# Nanobody design against a DUF433 domain-containing protein

Target, a DUF433 domain-containing protein from Chloroflexota: MLKQFKPSDLVVEVVNGEPYKYYPLGEHVVMAPGVCGGRPTFKYTRLEVEIVLVDLKAGYSIDDVIVDFQRSNLTKEAVQEAIDLAQEAFLTSSKSALPAAV

Starting nanobody (both chains numbered sequentially): EVQLVESGGGLVQAGESLRLSCAASGSLSDFMIAGWYRQPPGKQREGVAAINTGGGTGYAESVKGRFAISKANAKNTVYLQMNSLRPEDTAVYYCKVRRYLTLYWGQGTQVTVSS

The predicted pose of the binder on its target:
């Protein structure tokens, strides 16, 4: 499981004169209260990480996804971070799936 | 279920233009993204252009400045204007639309650019 955020982890930035509040999962991926229900999105966007991961699962390349979401300024680095986060979440959760030692 | 029908493909000379059309059976305003992909002979399919509900566009670097994507919501149609065509643009061109997590594809239309 990913680390649970504390209220003090909240980052506040000013973007175009308005506050932008988020919990960072990395440099590119955030959980922003009030944006997509707080689900993971790419920073400064309403683009959910899930949408990108579903495309990659369906066999689309990172370059294809970048074309589709170019207006969101989606980068290869951001997509790679999303992949890395999903991998870490799975591997961390799988460790706790084993029964306790006798 | 959504059906997509591409048209406008064909054989042209290098430097010429074509306009592809993709007619959708549902309302285009219901889709988050509409776009064009292509599969060159013997190569993997690649993204070409996309347009979102607000009219924002994205392009592959290889086609920027030559291709223009647009849509007509009243006609439920997405267009790809392809100018200054090159032999490297030869491919089957596919229309794609996205409704949140669901993707719909057309059958494809062949574009062949001879030198």
């Amino acid at each position: 499981m990913l680390k649970q955020f504390k209220p003090s982890d909240l980052v506040v930035e000013v973007v175009n004169g308005e506050p932008y509040k988020y919990y960072p999962l990395g440099e590119h991926v955030v959980m922003a209260p009030g944006v997509c229900g707080g689900r993971p999105t790419f920073k400064y966007t309403r683009l959910e990480v899930e949408i990108v991961l579903v495309d990659l699962k369906a066999g689309y390349s990172i370059d294809d996804v970048i074309v589709d979401f170019q207006r969101s300024n989606l980068t290869k680095e951001a997509v790679q971070e999303a992949i890395d986060l999903a991998q870490e979440a799975f591997l961390t959760s799988s460790k706790s799936a084993l029964p306790a030692a006798v | 279920e959504v059906q997509l029908v591409e048209s406008g493909g064909g054989l042209v000379q290098a430097g010429e233009s074509l306009r592809l059309s993709c007619a959708a059976s549902g309302s285009l305003s219901d889709f988050m993204i509409a776009g064009w992909y292509r599969q060159p002979p013997g190569k993997q399919r690649e993204g070409v252009a996309a347009i979102n509900t607000g009219g924002g566009t994205g392009y592959a670097e290889s086609v920027k400045g030559r291709f223009a994507i647009s849509k007509a919501n009243a006609k439920n149609t997405v267009y790809l204007q392809m100018n200054s065509l090159r032999p490297e643009d030869t491919a089957v061109y596919y229309c794609k639309v996205r409704r949140y997590l669901t993707l719909y594809w057309g059958q494809g239309t062949q574009v062949t650019v001879s030198s």

All structures and binding effects described here were predicted by computation, not measured in experiments.

## CDR3 near the target's Ile51, and CDR2

The first step put serine in place of Gly58 in the binder's CDR2 and phenylalanine in place of Leu101 in CDR3. It was predicted to weaken binding. Gly58 had only grazed the target's Val67 and Gln70, while Leu101 had rested against Glu50, Ile51 and Val54 on a target helix. The variant had no reliable pose, so its contacts were unknown.

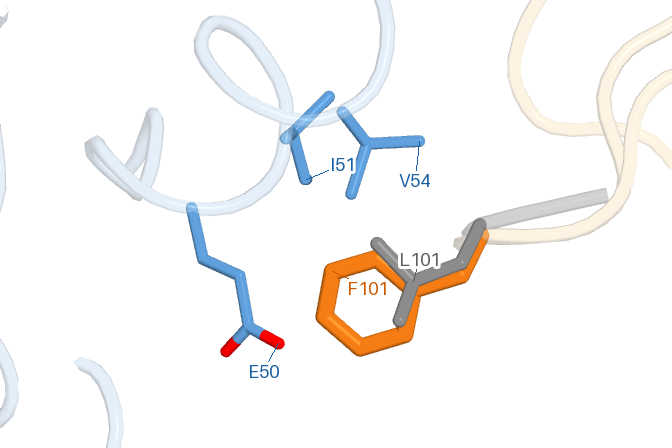
Phenylalanine (orange, new) in place of Leu101 (gray, old), beside target Glu50, Ile51 and Val54 (blue). Throughout, dashed lines are the polar contacts of just the one model drawn; the discussion ignores those that don't recur across predictions.

Phenylalanine in place of Leu101, now with glycine in place of Ala50 in CDR2, scored far below the starting design, which remained the incumbent. Glycine removed the methyl group that had touched the target's Asp68, and the model found no dependable placement.

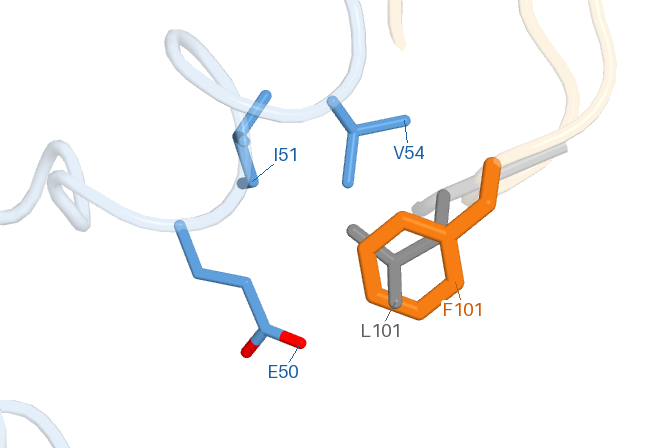
Phenylalanine in place of Leu101, near target Glu50, Ile51 and Val54.

Step three combined proline in place of Gly58, leucine in place of Tyr59 (also CDR2) and phenylalanine in place of Leu101. The result was a much poorer predicted binder, again without a trustworthy pose. Tyr59 had hydrogen-bonded through its backbone to the target's Gln70, an arrangement a neighbouring proline could distort. Phe101, common to these three steps, may have been too bulky, but it was never tested alone.

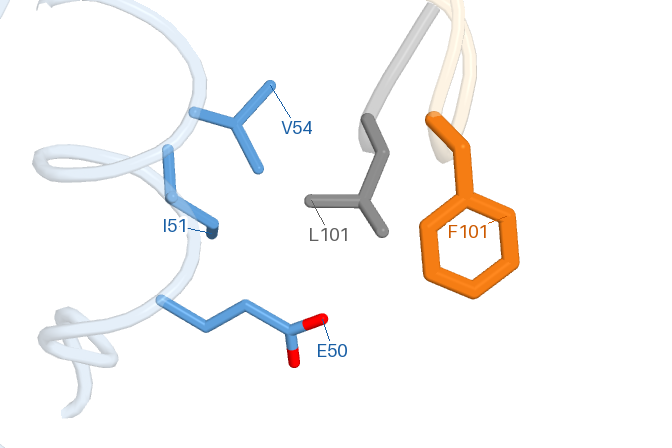
Phenylalanine in place of Leu101, overlaid on the earlier pose with target Glu50, Ile51 and Val54.

Tryptophan in place of Gly56 in CDR2, with asparagine in place of Tyr100 in CDR3, was expected to hurt. Gly56 had just brushed the target's Arg71; Tyr100 had hydrogen-bonded to Glu48 and leaned on Ile51. No clear pose emerged, but asparagine may have been too short for that role, or tryptophan too large for a glycine's space.

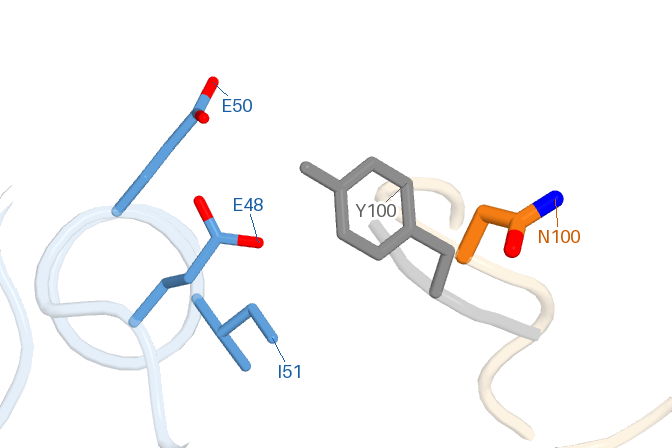
Asparagine in place of Tyr100, near target Glu48, Glu50 and Ile51.

## Around the target's Asp55

Step five introduced aspartate in place of Asn52 in CDR2, plus serine in place of Arg98 and phenylalanine in place of Leu103 in CDR3. The modelled interface deteriorated sharply. Asn52 had lain at the edge of the target's Arg71, Leu103 against Tyr60, and Arg98 against Ile51 while forming a salt bridge with Asp55. The new pose was uncertain, but serine could not have supplied that charge.

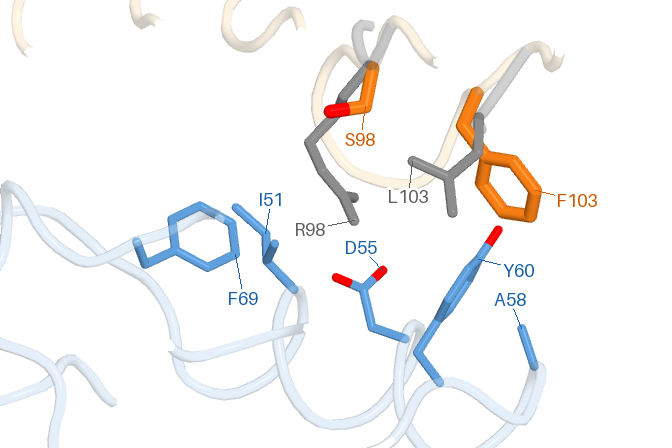
Phenylalanine in place of Leu103 and serine in place of Arg98, overlaid on the earlier pose with target Ile51, Asp55, Tyr60 and Phe69.

Valine in place of Thr57 in CDR2, serine in place of Gly58 and tyrosine in place of Arg98 were together predicted to weaken binding greatly. Thr57 had made only glancing contact with the target's Arg71. With no settled pose to inspect, the missing positive charge opposite Asp55 was again a plausible cause, though Ser58 was also suspect.

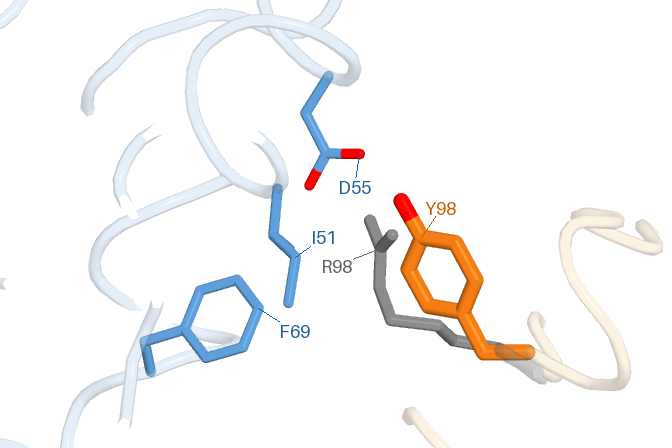
Tyrosine in place of Arg98, overlaid on the earlier pose with target Ile51, Asp55 and Phe69.

## CDR1 and the target's acidic side chains

Leucine in place of Ile33 in CDR1 and arginine in place of Tyr100 gave a better predicted binder, which became the incumbent. Ile33 had touched the target's Asp68 and Phe69; leucine kept only Asp68. Arg100 retained the packing on Ile51 and traded tyrosine's hydrogen bond to Glu48 for salt bridges with Glu48 and Glu50. These probably outweighed repulsion from the target's nearby Arg39, although the two changes were not separated.

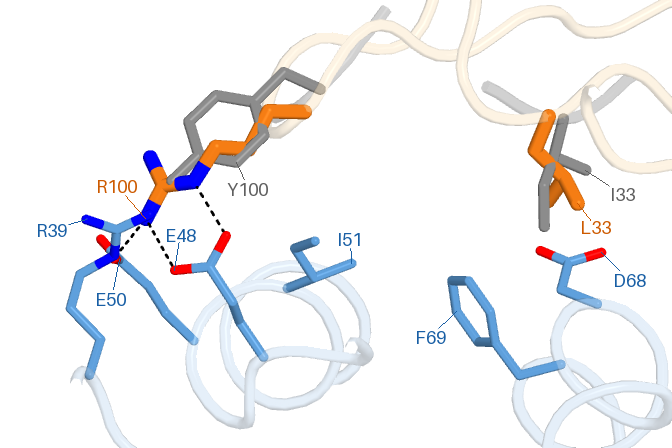
Arginine in place of Tyr100 and leucine in place of Ile33, with target Arg39, Glu48, Glu50, Ile51, Asp68 and Phe69.

Step eight tried asparagine in place of both Leu33 and CDR3's Lys96, with isoleucine in place of Leu101. It scored far below the incumbent and could not be placed reliably. Leu33 had packed against the target's Asp68 and Lys96 had formed a salt bridge with it, so that residue lost both its nonpolar neighbour and its countercharge. Isoleucine's branching may also have fitted Glu50 and Ile51 less well.

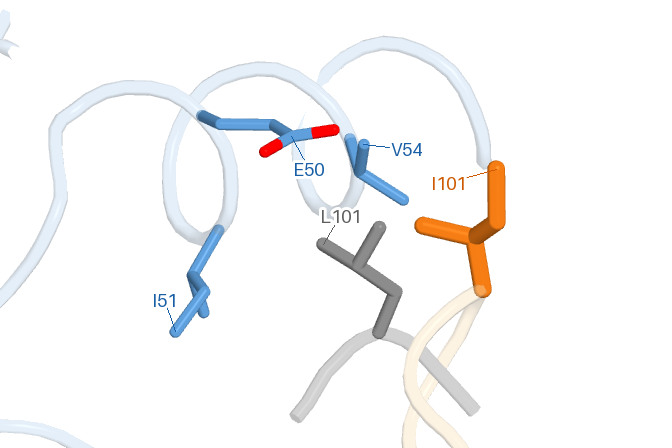
Isoleucine in place of Leu101, near target Glu50, Ile51 and Val54.

With phenylalanine in place of Gly58, leucine in place of Arg98 and histidine in place of Arg100, the modelled interface deteriorated badly. The arginines had paired with the target's Asp55, Glu48 and Glu50, which neither leucine nor a mostly neutral histidine would be likely to do. No credible pose was available to confirm this.

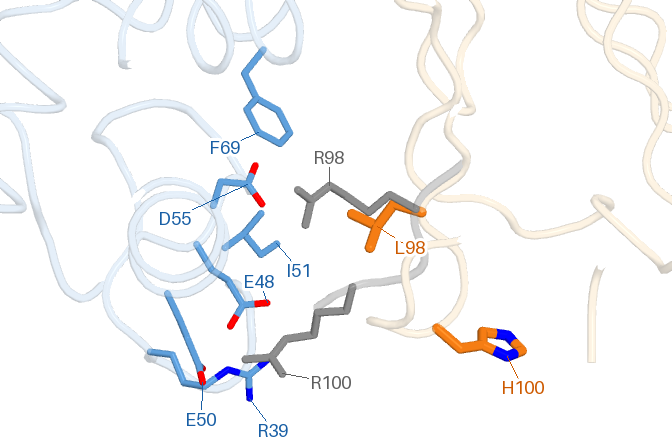
Histidine in place of Arg100 and leucine in place of Arg98, overlaid on the earlier pose with target Arg39, Glu48, Glu50, Ile51, Asp55 and Phe69.

Valine in place of Leu33, alongside valine in place of Thr102 in CDR3, was expected to hurt. Val33 kept contact with the target's Asp68 and added Phe69, while position 102 had no lasting contact in either form. The contacts did not explain the decline.

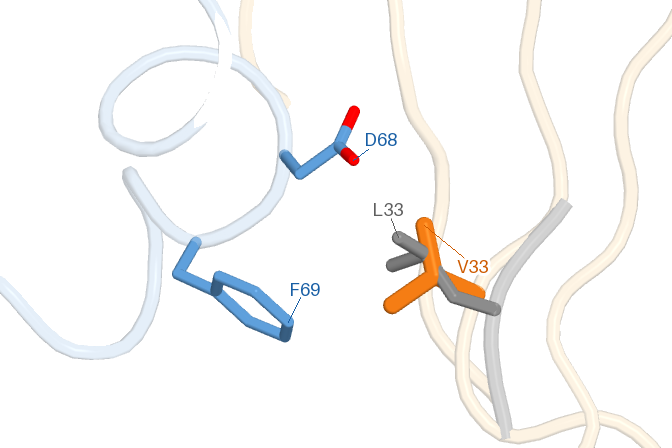
Valine in place of Leu33, beside target Asp68 and Phe69.

## CDR3 from the target's Tyr60 to Glu48

Step eleven placed tyrosine in place of Phe31 in CDR1 and asparagine in place of Leu103. It was predicted to strengthen binding, and both changes were carried forward. Position 31 engaged the target neither before nor after. Where leucine had simply packed on the target's Tyr60, asparagine hydrogen-bonded to Tyr60 and Asp55, and the binder's Arg98 gained a hydrogen bond to the backbone of target Ile51. A small amide seemed to suit this partly polar spot, though Tyr31 could have contributed indirectly.

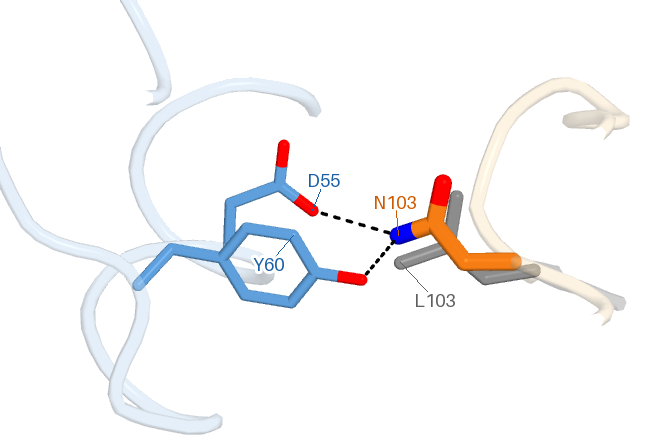
Asparagine in place of Leu103, beside target Asp55 and Tyr60.

Serine in place of Gly58 with alanine in place of Arg100 made a far poorer predicted binder. Alanine had neither the charge for the target's Glu48 and Glu50 nor arginine's long stem to lay against Ile51. The pose was unresolved, and Ser58 may have shared the responsibility.

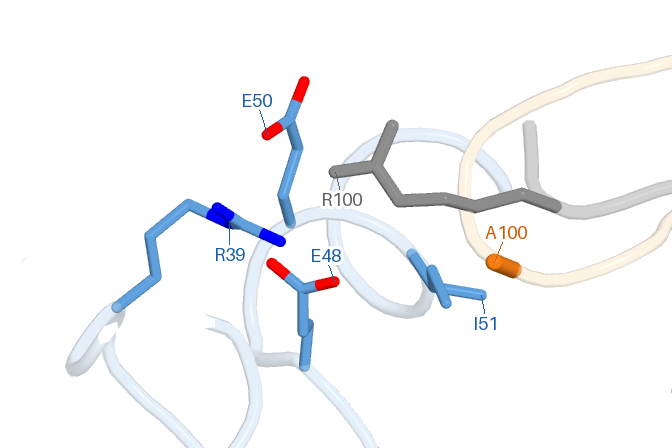
Alanine in place of Arg100, near target Arg39, Glu48, Glu50 and Ile51.

## The target helix from Asp64 to Arg71, and its neighbours

Step thirteen brought aspartate in place of both Asn52 and Gly54 in CDR2, and lysine in place of Arg98. The modelled interface improved, making this the incumbent. Asp52 turned a marginal contact with the target's Arg71 into a salt bridge, and Asp54 came just within reach of the same arginine. Lys98 lost the hydrogen bond to Ile51 but kept the Asp55 salt bridge and packing on Phe69. The binder's Met32, Lys96 and Leu101 also gained packing on target Phe69, Tyr60 and Val54, respectively. Asp52 had appeared in step five too, so the contrast suggested that its companions mattered, perhaps especially a positive charge at 98.

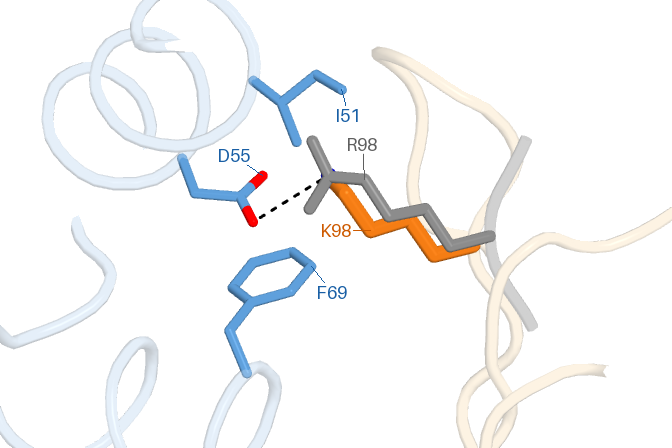
Lysine in place of Arg98, with target Ile51, Asp55 and Phe69.

Isoleucine in place of Leu33 and tyrosine in place of Asn103 scored far below the incumbent. Position 33 touched the target's Asp68 and Phe69 with either side chain. Tyr103 packed on Asp55 and Tyr60 but gave up asparagine's hydrogen bonds to them, bonding to Asp68 instead. The binder's framework Tyr37 lost its own bond to Asp68, while Met32 came off target Phe69 and Lys96 off Tyr60. The large ring may have displaced these neighbours.

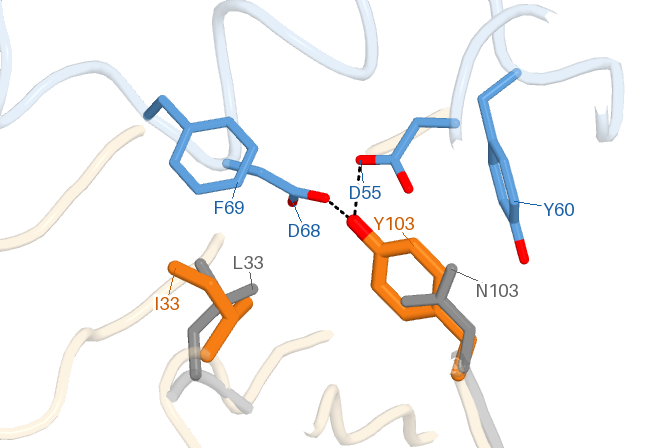
Tyrosine in place of Asn103 and isoleucine in place of Leu33, with target Asp55, Tyr60, Asp68 and Phe69.

Leucine in place of Gly56 together with aspartate in place of Gly58 was expected to hurt severely. The glycines had only skimmed the target's Arg71, Val67 and Gln70, yet the variant had no convincing pose. Glycine may have been needed for the loop's shape or for a close approach to the helix.

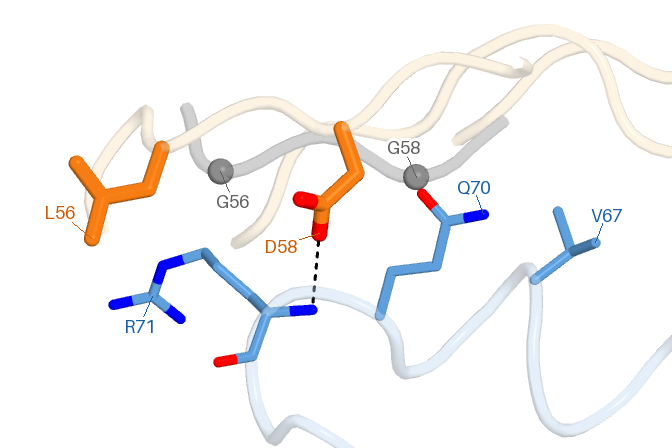
Aspartate in place of Gly58 and leucine in place of Gly56, near target Val67, Gln70 and Arg71.

Tyrosine in place of Gly58 and leucine in place of Tyr59 were predicted to weaken binding substantially. Tyr58 did pack on the target's Val67 and Gln70, but position 59 lost its backbone hydrogen bond to Gln70. In the binder's framework, Tyr37 stopped packing on target Tyr60 and Asp64, and Gly47 lost its backbone bond to Asp64. Added bulk at 58 may have levered this side of the nanobody away.

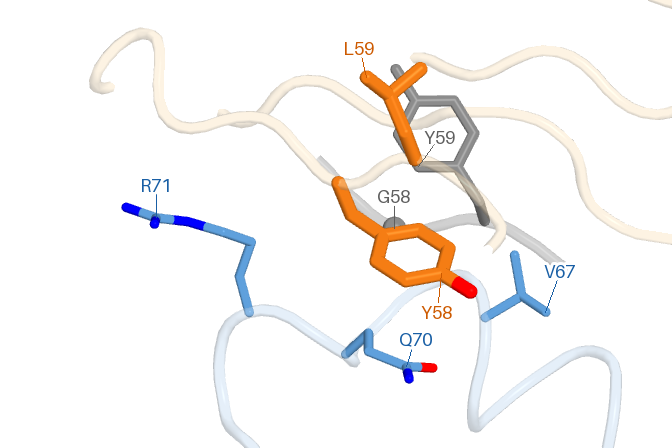
Tyrosine in place of Gly58 and leucine in place of Tyr59, with target Val67, Gln70 and Arg71.

## The whole interface

The best design came from step thirteen and carried Tyr31, Leu33, Asp52, Asp54, Lys98, Arg100 and Asn103. It was a far better predicted binder than the start, although its modelled interface was only moderately certain.

Final sequence: EVQLVESGGGLVQAGESLRLSCAASGSLSDYMLAGWYRQPPGKQREGVAAIDTDGGTGYAESVKGRFAISKANAKNTVYLQMNSLRPEDTAVYYCKVKRRLTNYWGQGTQVTVSS

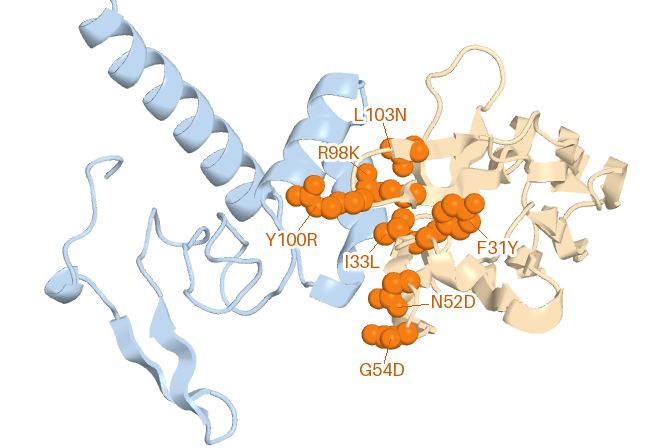
The final complex, with the target pale blue, the binder pale orange and side chains that differ from the start as orange spheres.

The predictions favored matching the target's charges: binder Arg100 opposite Glu48 and Glu50, Lys98 opposite Asp55, Lys96 opposite Asp68, and Asp52 opposite Arg71. They also favored nonpolar packing, with binder Leu101 on Ile51 and Val54, Met32 on Ile51 and Phe69, and Leu33 and Ala50 against Asp68. Around the target's Tyr60, they preferred a small hydrogen-bonding asparagine at 103, joined by framework Tyr37 and Trp105. Backbone bonds from binder Gly47 and Tyr59 to target Asp64 and Gln70 completed the interface.

Because changes always came in groups, the cautions are inferences. The predictions argued against removing the positive charge at binder positions 96, 98 or 100, putting an aromatic ring at 103, replacing Leu101 with phenylalanine or isoleucine, and adding side chains at Gly56 or Gly58, however slight those glycines' contacts appeared.